# Shaping a minibinder against a DUF3168 domain-containing protein

The target, a DUF3168 domain-containing protein or one domain of it: MKKGGTQIEKDVFDTFQTEIGAFVRGGVYLQGTRPHNSFEEDCVIGFLTGLDKDIQEGKVNINFYVPKINAGSQKKIKNIARILEIEAFICGLVTRITDEYRFYQEQTIHSFEEDDNQTLVNVTLRYKRFSNY

The starting minibinder, 92 residues long: MSDEELIEKAKEYAELIKLAEEYEKAGDDEGFEEVFDELIAIIAEETKDNPEMQDELERLKKGFDINKKLVIEFFKQFYEAYFKPRLEAIKQ

Modelled complex:
């Protein structure tokens, strides 16, 4: 039985939320459910794309919002030490095998300026889903 | 601190960043660590009343396998956020 993207997104959330939640300073959210205007170090998990052949495979984003540091002027700076901690944490976490899934990371973790107050750390999780028919 | 002291400190800091870049390119871990310690000490003194910055400095000091290029980027961002605006204020 094939799962849709929302079901796969929930499965990824259920697989990782406890470990991620113990690590981040804010909350862990499904895509679209992060509180509007949150300034916390949150993690957001969202389905990106899938290909449904004999095995379902695709990509899920795991995004961390990392607050910047006030250095005593109008400009804030990246919390680089925390970004490095997140990168190390998630690299050790996301390679995972369950009865239903093989999860892995193939791409380097990437960060961007989200806005003046936070940096976005993006992890693209690859999945292969094996279901017994 | 006086305008002259600020200008001299900013120059020292910028020169230390250049030195850190040279050590990173050369793979000179001992040289990099010495310059790292000096840059951290300057930031720690300038921001001694800033708990967020003190926490970041402690995390950087504790990082054993710190990516040198990212650490240099942090020092450059601090120059842009702290020294540069203050120097511009002197020039009117």
């Amino acid at each position: 039985m094939k799962k849709g993207g929302t079901q796969i997104e929930k499965d990824v959330f259920d697989t990782f939320q406890t470990e991620i939640g113990a690590f981040v300073r804010g909350g862990v959210y499904l895509q679209g459910t992060r509180p509007h205007n949150s300034f916390e170090e949150d993690c957001v998990i969202g389905f990106l794309t899938g290909l449904d052949k004999d095995i379902q495979e695709g990509k899920v984003n795991i995004n961390f919002y990392v607050p910047k540091i006030n250095a005593g002027s109008q400009k804030k700076i990246k919390n680089i030490a925390r970004i490095l901690e997140i990168e190390a944490f998630i690299c050790g976490l996301v390679t995972r095998i369950t009865d239903e899934y093989r999860f892995y990371q193939e791409q380097t973790i990437h960060s961007f300026e989200e806005d003046d107050n936070q940096t976005l750390v993006n992890v693209t999780l690859r999945y292969k889903r094996f279901s017994n028919y | 601190m006086s305008d002259e002291e600020l200008i001299e400190k900013a120059k020292e800091y910028a020169e230390l960043i250049k030195l850190a870049e040279e050590y990173e390119k050369a793979g000179d871990d001992e040289g990099f660590e010495e310059v790292f310690d000096e840059l951290i000490a300057i930031i720690a003194e300038e921001t001694k009343d800033n708990p967020e910055m003190q926490d970041e400095l402690e995390r950087l000091k504790k990082g054993f396998d710190i990516n040198k290029k990212l650490v240099i980027e942090f020092f450059k961002q601090f120059y842009e956020a702290y020294f540069k605006p203050r120097l511009e204020a002197i020039k009117q």

The site comprised a target loop, including Ile69 through Asn79, and the helix beginning at Ile80. The loop offered exposed backbone for hydrogen bonding and nonpolar side chains at Ile69, Ala71 and Ile77. The binder faced it mainly with helices 3 and 4: Met53, Phe74 and Phe78 met nonpolar loop residues, while Asn50, Gln77 and Arg86 bonded to the loop backbone.

Every structure and outcome here came from computational prediction, and none was measured in a laboratory. Each round was compared with the working design, the best one up to that point.

## 1. Lysine in place of Glu73

Binder Glu73, on helix 4, only grazed target Ile80. The lysine variant was predicted to lose affinity. It had no reliable pose, so its contacts were unknown, but reversing the charge near target Lys78 may have introduced repulsion.

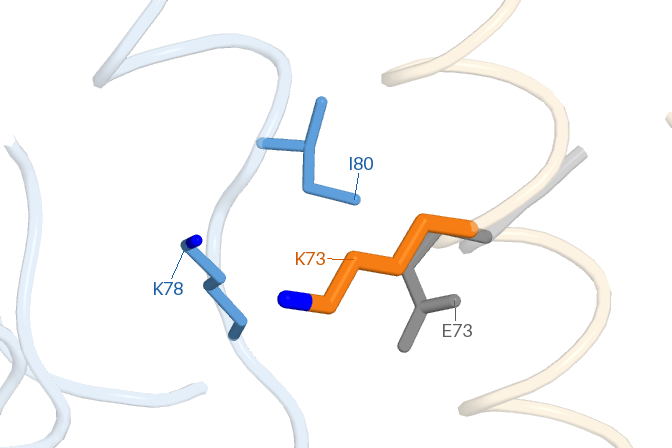
Lysine (orange) in place of binder Glu73 (gray), with target Lys78 and Ile80 (blue). Each close-up shows one of several predicted models, with close polar atoms joined by dashes; the text follows the consensus of the predictions, so the two can differ.

## 2. Alanine in place of Glu73, tyrosine in place of Phe74

On binder helix 4, Glu73 brushed target Ile80 and Phe74 rested against target Ile77. The computed outcome of the pair was a loss of binding. The variant could not be placed confidently. Removing a carboxylate near a lysine or adding a hydroxyl to a nonpolar contact could each have been costly, and the effects could not be separated.

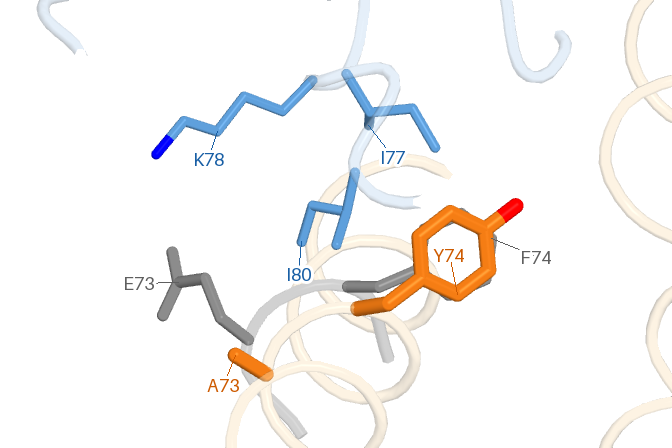
Alanine and tyrosine in place of binder Glu73 and Phe74, with target Ile77, Lys78 and Ile80.

## 3. Tyrosine in place of Leu60

Binder Leu60, on helix 3, had no consistent contact with the target. The predicted effect of tyrosine on binding was neutral, and leucine stayed. The ring reached target Ala81, but binder Glu56 lost its hydrogen bonds to the backbone of target Ile80 and Ala81. The gain and loss may have cancelled.

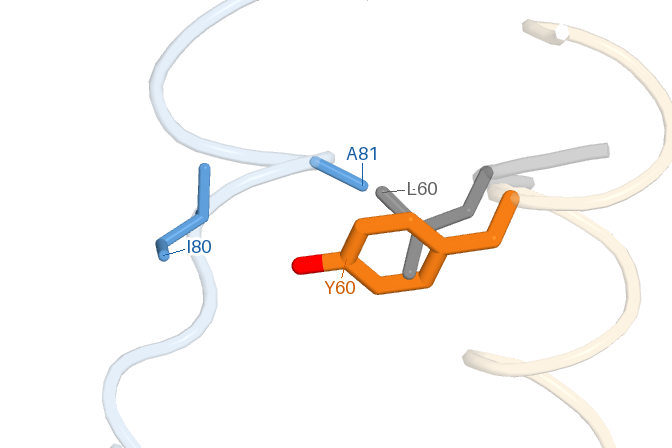
Tyrosine in place of binder Leu60, with target Ile80 and Ala81.

## 4. Proline in place of Arg59

Arg59, on binder helix 3, touched target Ala81 and formed a salt bridge with target Glu85, while lying near the like charge of target Arg25. When proline was modelled, the complex was about as stable as before, and arginine was retained. The pose was uncertain, however, so contacts could not explain why a residue that usually disrupts helices made so little difference.

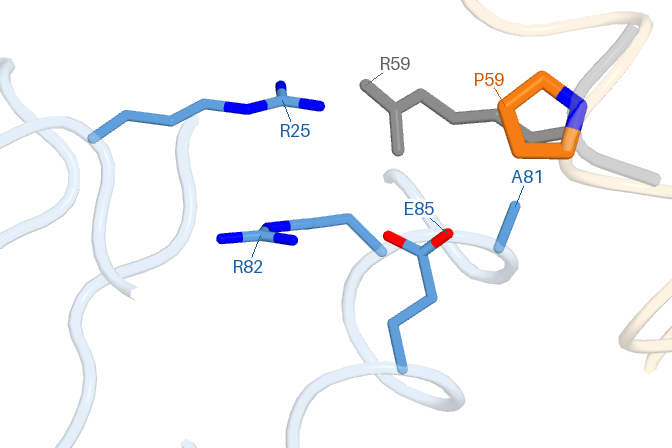
Proline in place of binder Arg59, with target Arg25, Ala81, Arg82 and Glu85.

## 5. Leucine in place of Phe74

Binder Phe74 laid its ring against target Ile77. The leucine variant lost predicted affinity and had no dependable pose. Since leucine is also hydrophobic, the result suggested that the size or flat shape of the ring mattered.

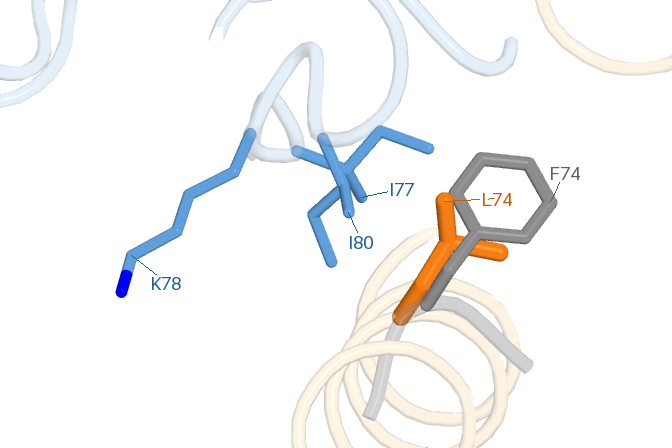
Leucine in place of binder Phe74, with target Ile77, Lys78 and Ile80.

## 6. Proline in place of Leu70

Leu70, on binder helix 4, made glancing contact with target Ile80 and Leu84. The predicted outcome of proline was weaker binding. No clear arrangement of the complex emerged. Proline lacks a backbone amide hydrogen and may have distorted the helix, besides removing a nonpolar side chain from this patch.

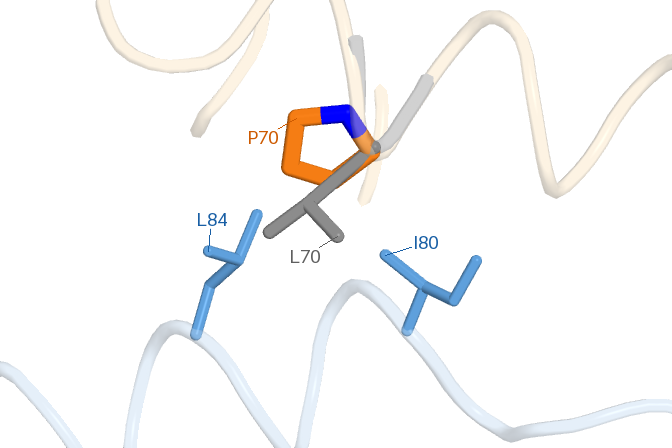
Proline in place of binder Leu70, overlaid on the earlier design's pose, with target Ile80 and Leu84.

## 7. Threonine in place of Glu56

Glu56, on binder helix 3, lay against target Ile69, Asn79 and Ala81 and hydrogen-bonded to the backbone of target Ile80 and Ala81. The computed effect of threonine on binding was an improvement, and it entered the working design.

Thr56 kept only the Ile69 contact. Elsewhere, binder Glu52 gained a hydrogen bond to the backbone of target Asn70, binder Leu70 met target Ile80, and binder Glu73 formed a salt bridge with target Lys78. Packing was lost between binder Arg59 and target Ala81, and between binder Ala81 and target Lys75. The shorter side chain probably let the helices settle into a better fit.

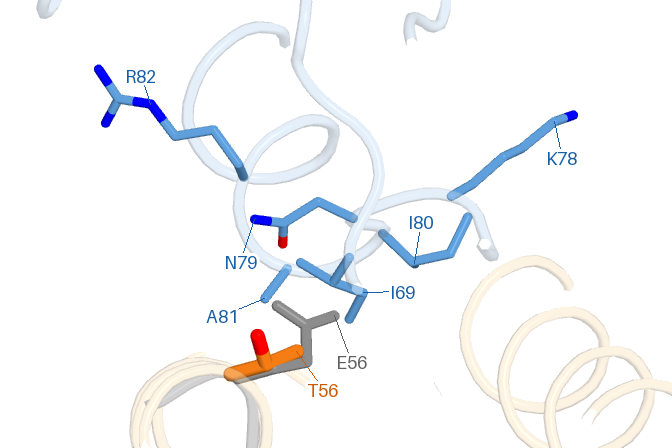
Threonine in place of binder Glu56, with target Ile69 and Lys78 through Arg82.

## 8. Asparagine in place of Thr56, isoleucine in place of Phe74

Binder Thr56 touched target Ile69, and binder Phe74 now covered target Ile77 and Ile80. When both changes were modelled, the complex was greatly destabilized, with no trustworthy pose. Losing the ring was a plausible cause, given round 5, although asparagine may also have suited Ile69 less well than threonine with its methyl group.

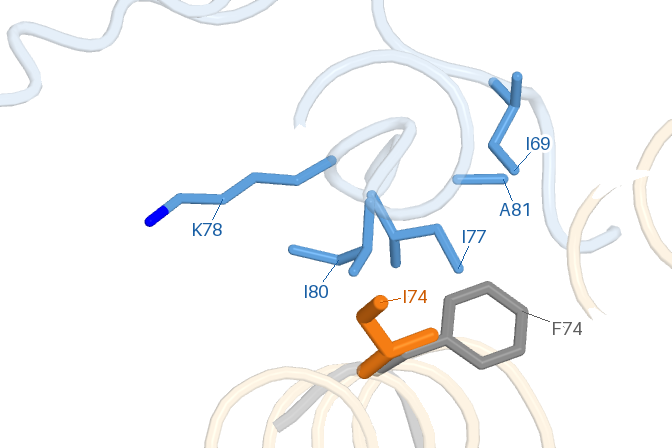
Isoleucine in place of binder Phe74, overlaid on the earlier design's pose, with target Ile69, Ile77, Lys78, Ile80 and Ala81.

## 9. Arginine in place of Glu52

Glu52, on binder helix 3, leaned on target Ile69 and bonded to the backbone of target Asn70. The arginine variant was predicted to lose affinity.

Arg52 still touched Ile69 but lacked the hydrogen bond. Binder Met53 and Phe78 left target Ala71, and the salt bridge to target Lys78 broke, although binder Ala81 and Pro85 reached target Ile77 and Ser73, respectively. Glutamate can accept a hydrogen bond from a backbone amide, as arginine's side chain cannot, and this may have kept the loop aligned.

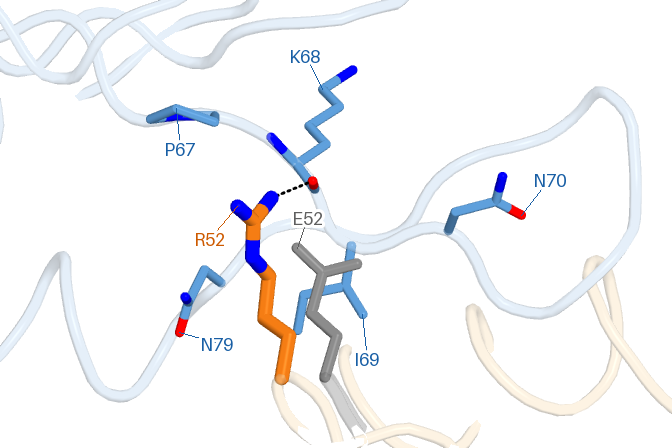
Arginine in place of binder Glu52, with target Pro67 through Asn70 and Asn79.

## 10. Lysine in place of Gln77

Gln77, on binder helix 4, lay along target Ile77 and Lys78 and hydrogen-bonded to the latter's backbone. The computed outcome of lysine was a large loss of binding. The pose was unresolved, but the change removed a hydrogen bond acceptor and put a positive charge near Lys78, both likely penalties.

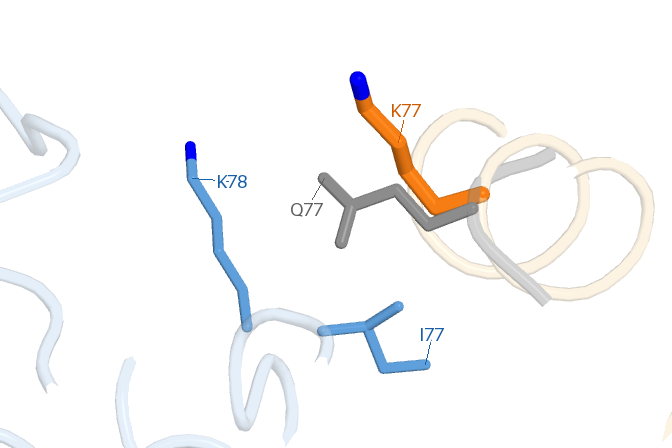
Lysine in place of binder Gln77, with target Ile77 and Lys78.

## 11. Glutamine in place of Thr47, valine in place of Ile66

Thr47, in a binder loop, had no lasting target contact, and Ile66, on binder helix 3, skimmed target Leu84. The predicted effect on binding was an improvement, and both changes were carried forward.

Gln47 packed against target Ala71 and bonded to its backbone, while Val66 made no regular contact. Glutamine's longer reach offered a possible explanation, but neither change was tested alone.

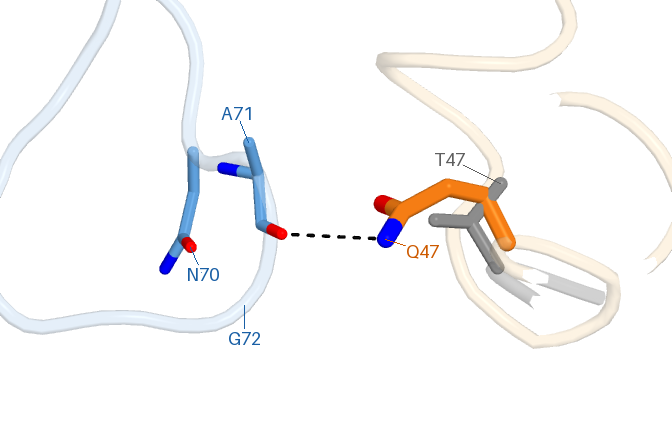
Glutamine in place of binder Thr47, with target Asn70, Ala71 and Gly72.

## 12. Valine in place of Gly63

Gly63, on binder helix 3, scarcely reached target Leu84. When valine was modelled, the stability of the complex was essentially unaffected, and glycine stayed. Val63 packed against Leu84, but binder Leu70 came away from target Ile80, so the change may simply have traded nonpolar contacts.

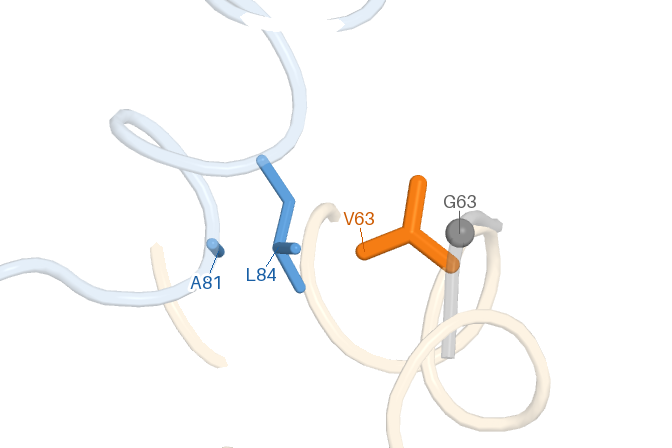
Valine in place of binder Gly63, with target Ala81 and Leu84.

## 13. Valine in place of Phe78

Phe78, on binder helix 4, rested on target Ala71. The valine variant gained predicted affinity and became the working design.

Val78 only brushed target Ile77. However, binder Val66 now met target Leu84 and binder Glu73 met target Ile80, while binder Met53 lost contact with target Ile69. Removing bulk beside the target loop may have let the binder sit closer to the target helix.

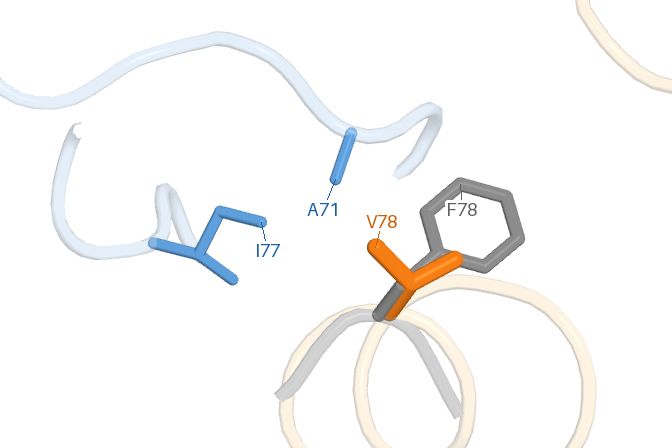
Valine in place of binder Phe78, with target Ala71 and Ile77.

## 14. Arginine in place of Phe74

Binder Phe74 still lay against target Ile77 and Ile80. The predicted outcome of arginine was a severe loss of binding. No reliable pose was found, but burying a charged group between these isoleucines would probably have cost hydration without providing a partner in return.

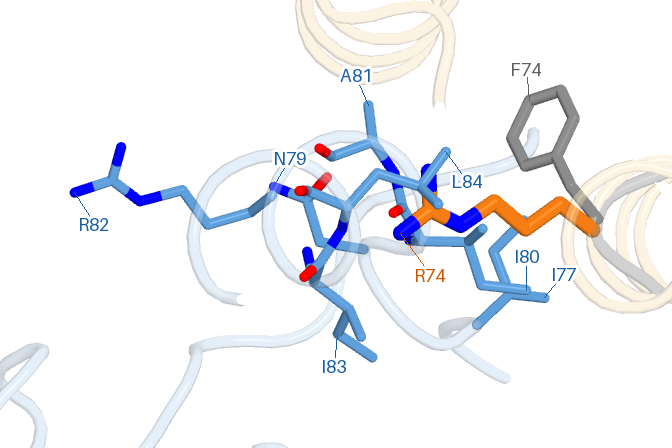
Arginine in place of binder Phe74, overlaid on the earlier design's pose, with target Ile77 and Asn79 through Leu84.

## 15. Glutamate in place of Leu60, tyrosine in place of Glu73

By now binder Leu60 contacted target Ala81, and binder Glu73 contacted target Ile80. The computed effect of the pair on binding was a large reduction, and the binder's placement was uncertain. Either a charge against Ala81 or a bulky, neutral ring replacing the carboxylate near target Lys78 could have contributed.

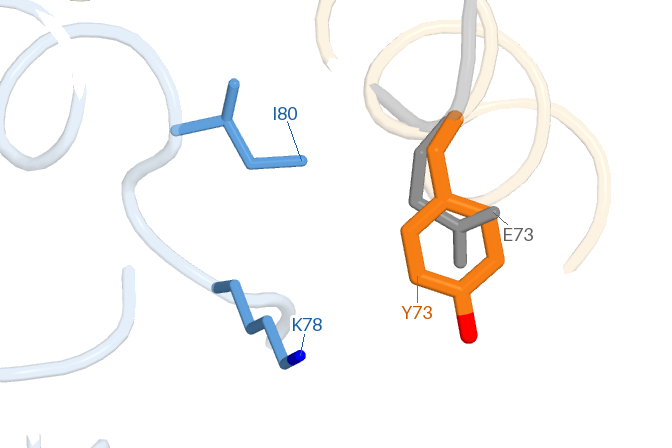
Tyrosine in place of binder Glu73, overlaid on the earlier design's pose, with target Lys78 and Ile80.

## 16. Glutamate in place of Gln77

Binder Gln77 touched target Ile77 and Lys78 and bonded to the Lys78 backbone. When glutamate was modelled, the stability of the complex hardly changed, so glutamine was kept.

Glu77 preserved those contacts and added a salt bridge to Lys78, while binder Gln47 gained a hydrogen bond to the backbone of target Gly72. Similar shape and an accepting oxygen probably explained the tolerance. The added attraction may have been offset by the cost of partly dehydrating a charge.

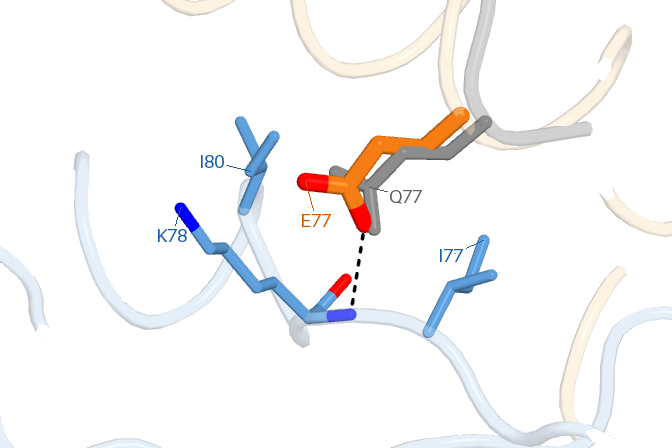
Glutamate in place of binder Gln77, with target Ile77, Lys78 and Ile80.

## 17. Valine in place of Gly63, alongside Val78

Binder Gly63 still made only faint contact with target Leu84. The valine variant was predicted to gain affinity and was adopted. Val63 packed against target Leu84 and Glu85, apparently filling space that glycine left empty. Only Val78 distinguished this variant from that of round 12, suggesting that the altered fit had made the added side chain useful.

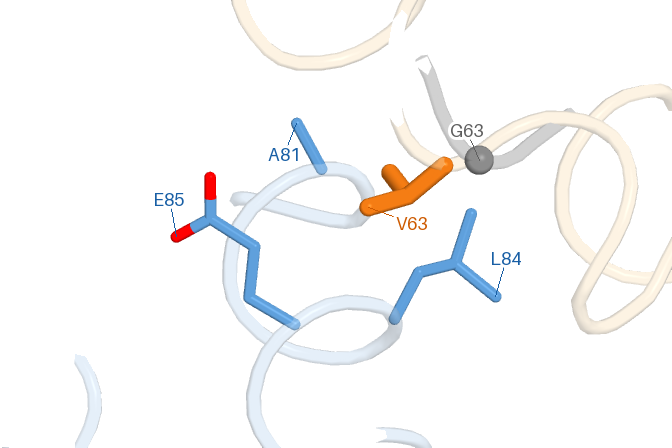
Valine in place of binder Gly63, with target Ala81, Leu84 and Glu85.

## The resulting design

The best design overall came from round 17: MSDEELIEKAKEYAELIKLAEEYEKAGDDEGFEEVFDELIAIIAEEQKDNPEMQDTLERLKKVFDVNKKLVIEFFKQVYEAYFKPRLEAIKQ

It carried Gln47, Thr56, Val63, Val66 and Val78. Its modelled interface was confident, and its predicted binding was far better than at the start.

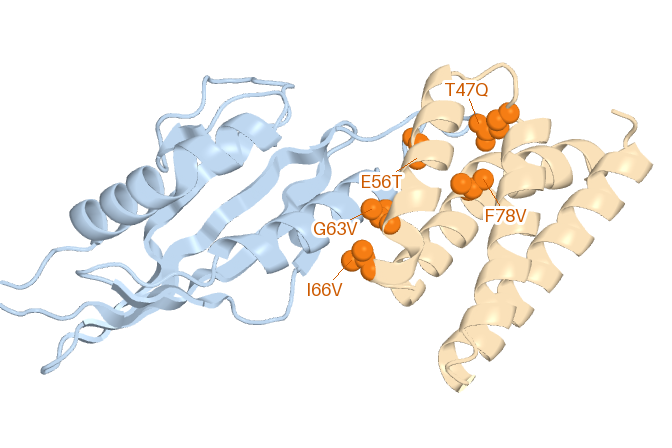
The final complex, with the target pale blue, the binder pale orange and the changed side chains as orange spheres.

## What this target wants from a binder

Along the target loop, the predictions favored polar side chains that reached backbone. Binder Gln47 bonded to target Ala71, binder Asn50 and Glu52 to target Asn70, binder Arg86 to target Gly72, and binder Gln77 to target Lys78. Glutamate served about equally well at binder position 77.

For packing, they favored binder Phe74 against target Ile80, compact Thr56 against target Ile69, and Met53 and Leu60 against target Ala71 and Ala81, respectively. Binder Val63, Val66 and Leu70 gathered around target Leu84, and valine was preferred to phenylalanine at binder position 78. Binder Glu73 and Arg59 supplied opposite charges for target Lys78 and Glu85.

The predictions argued against positive charge at binder positions 52, 73 and 77, proline at position 70, and every replacement tried for Phe74.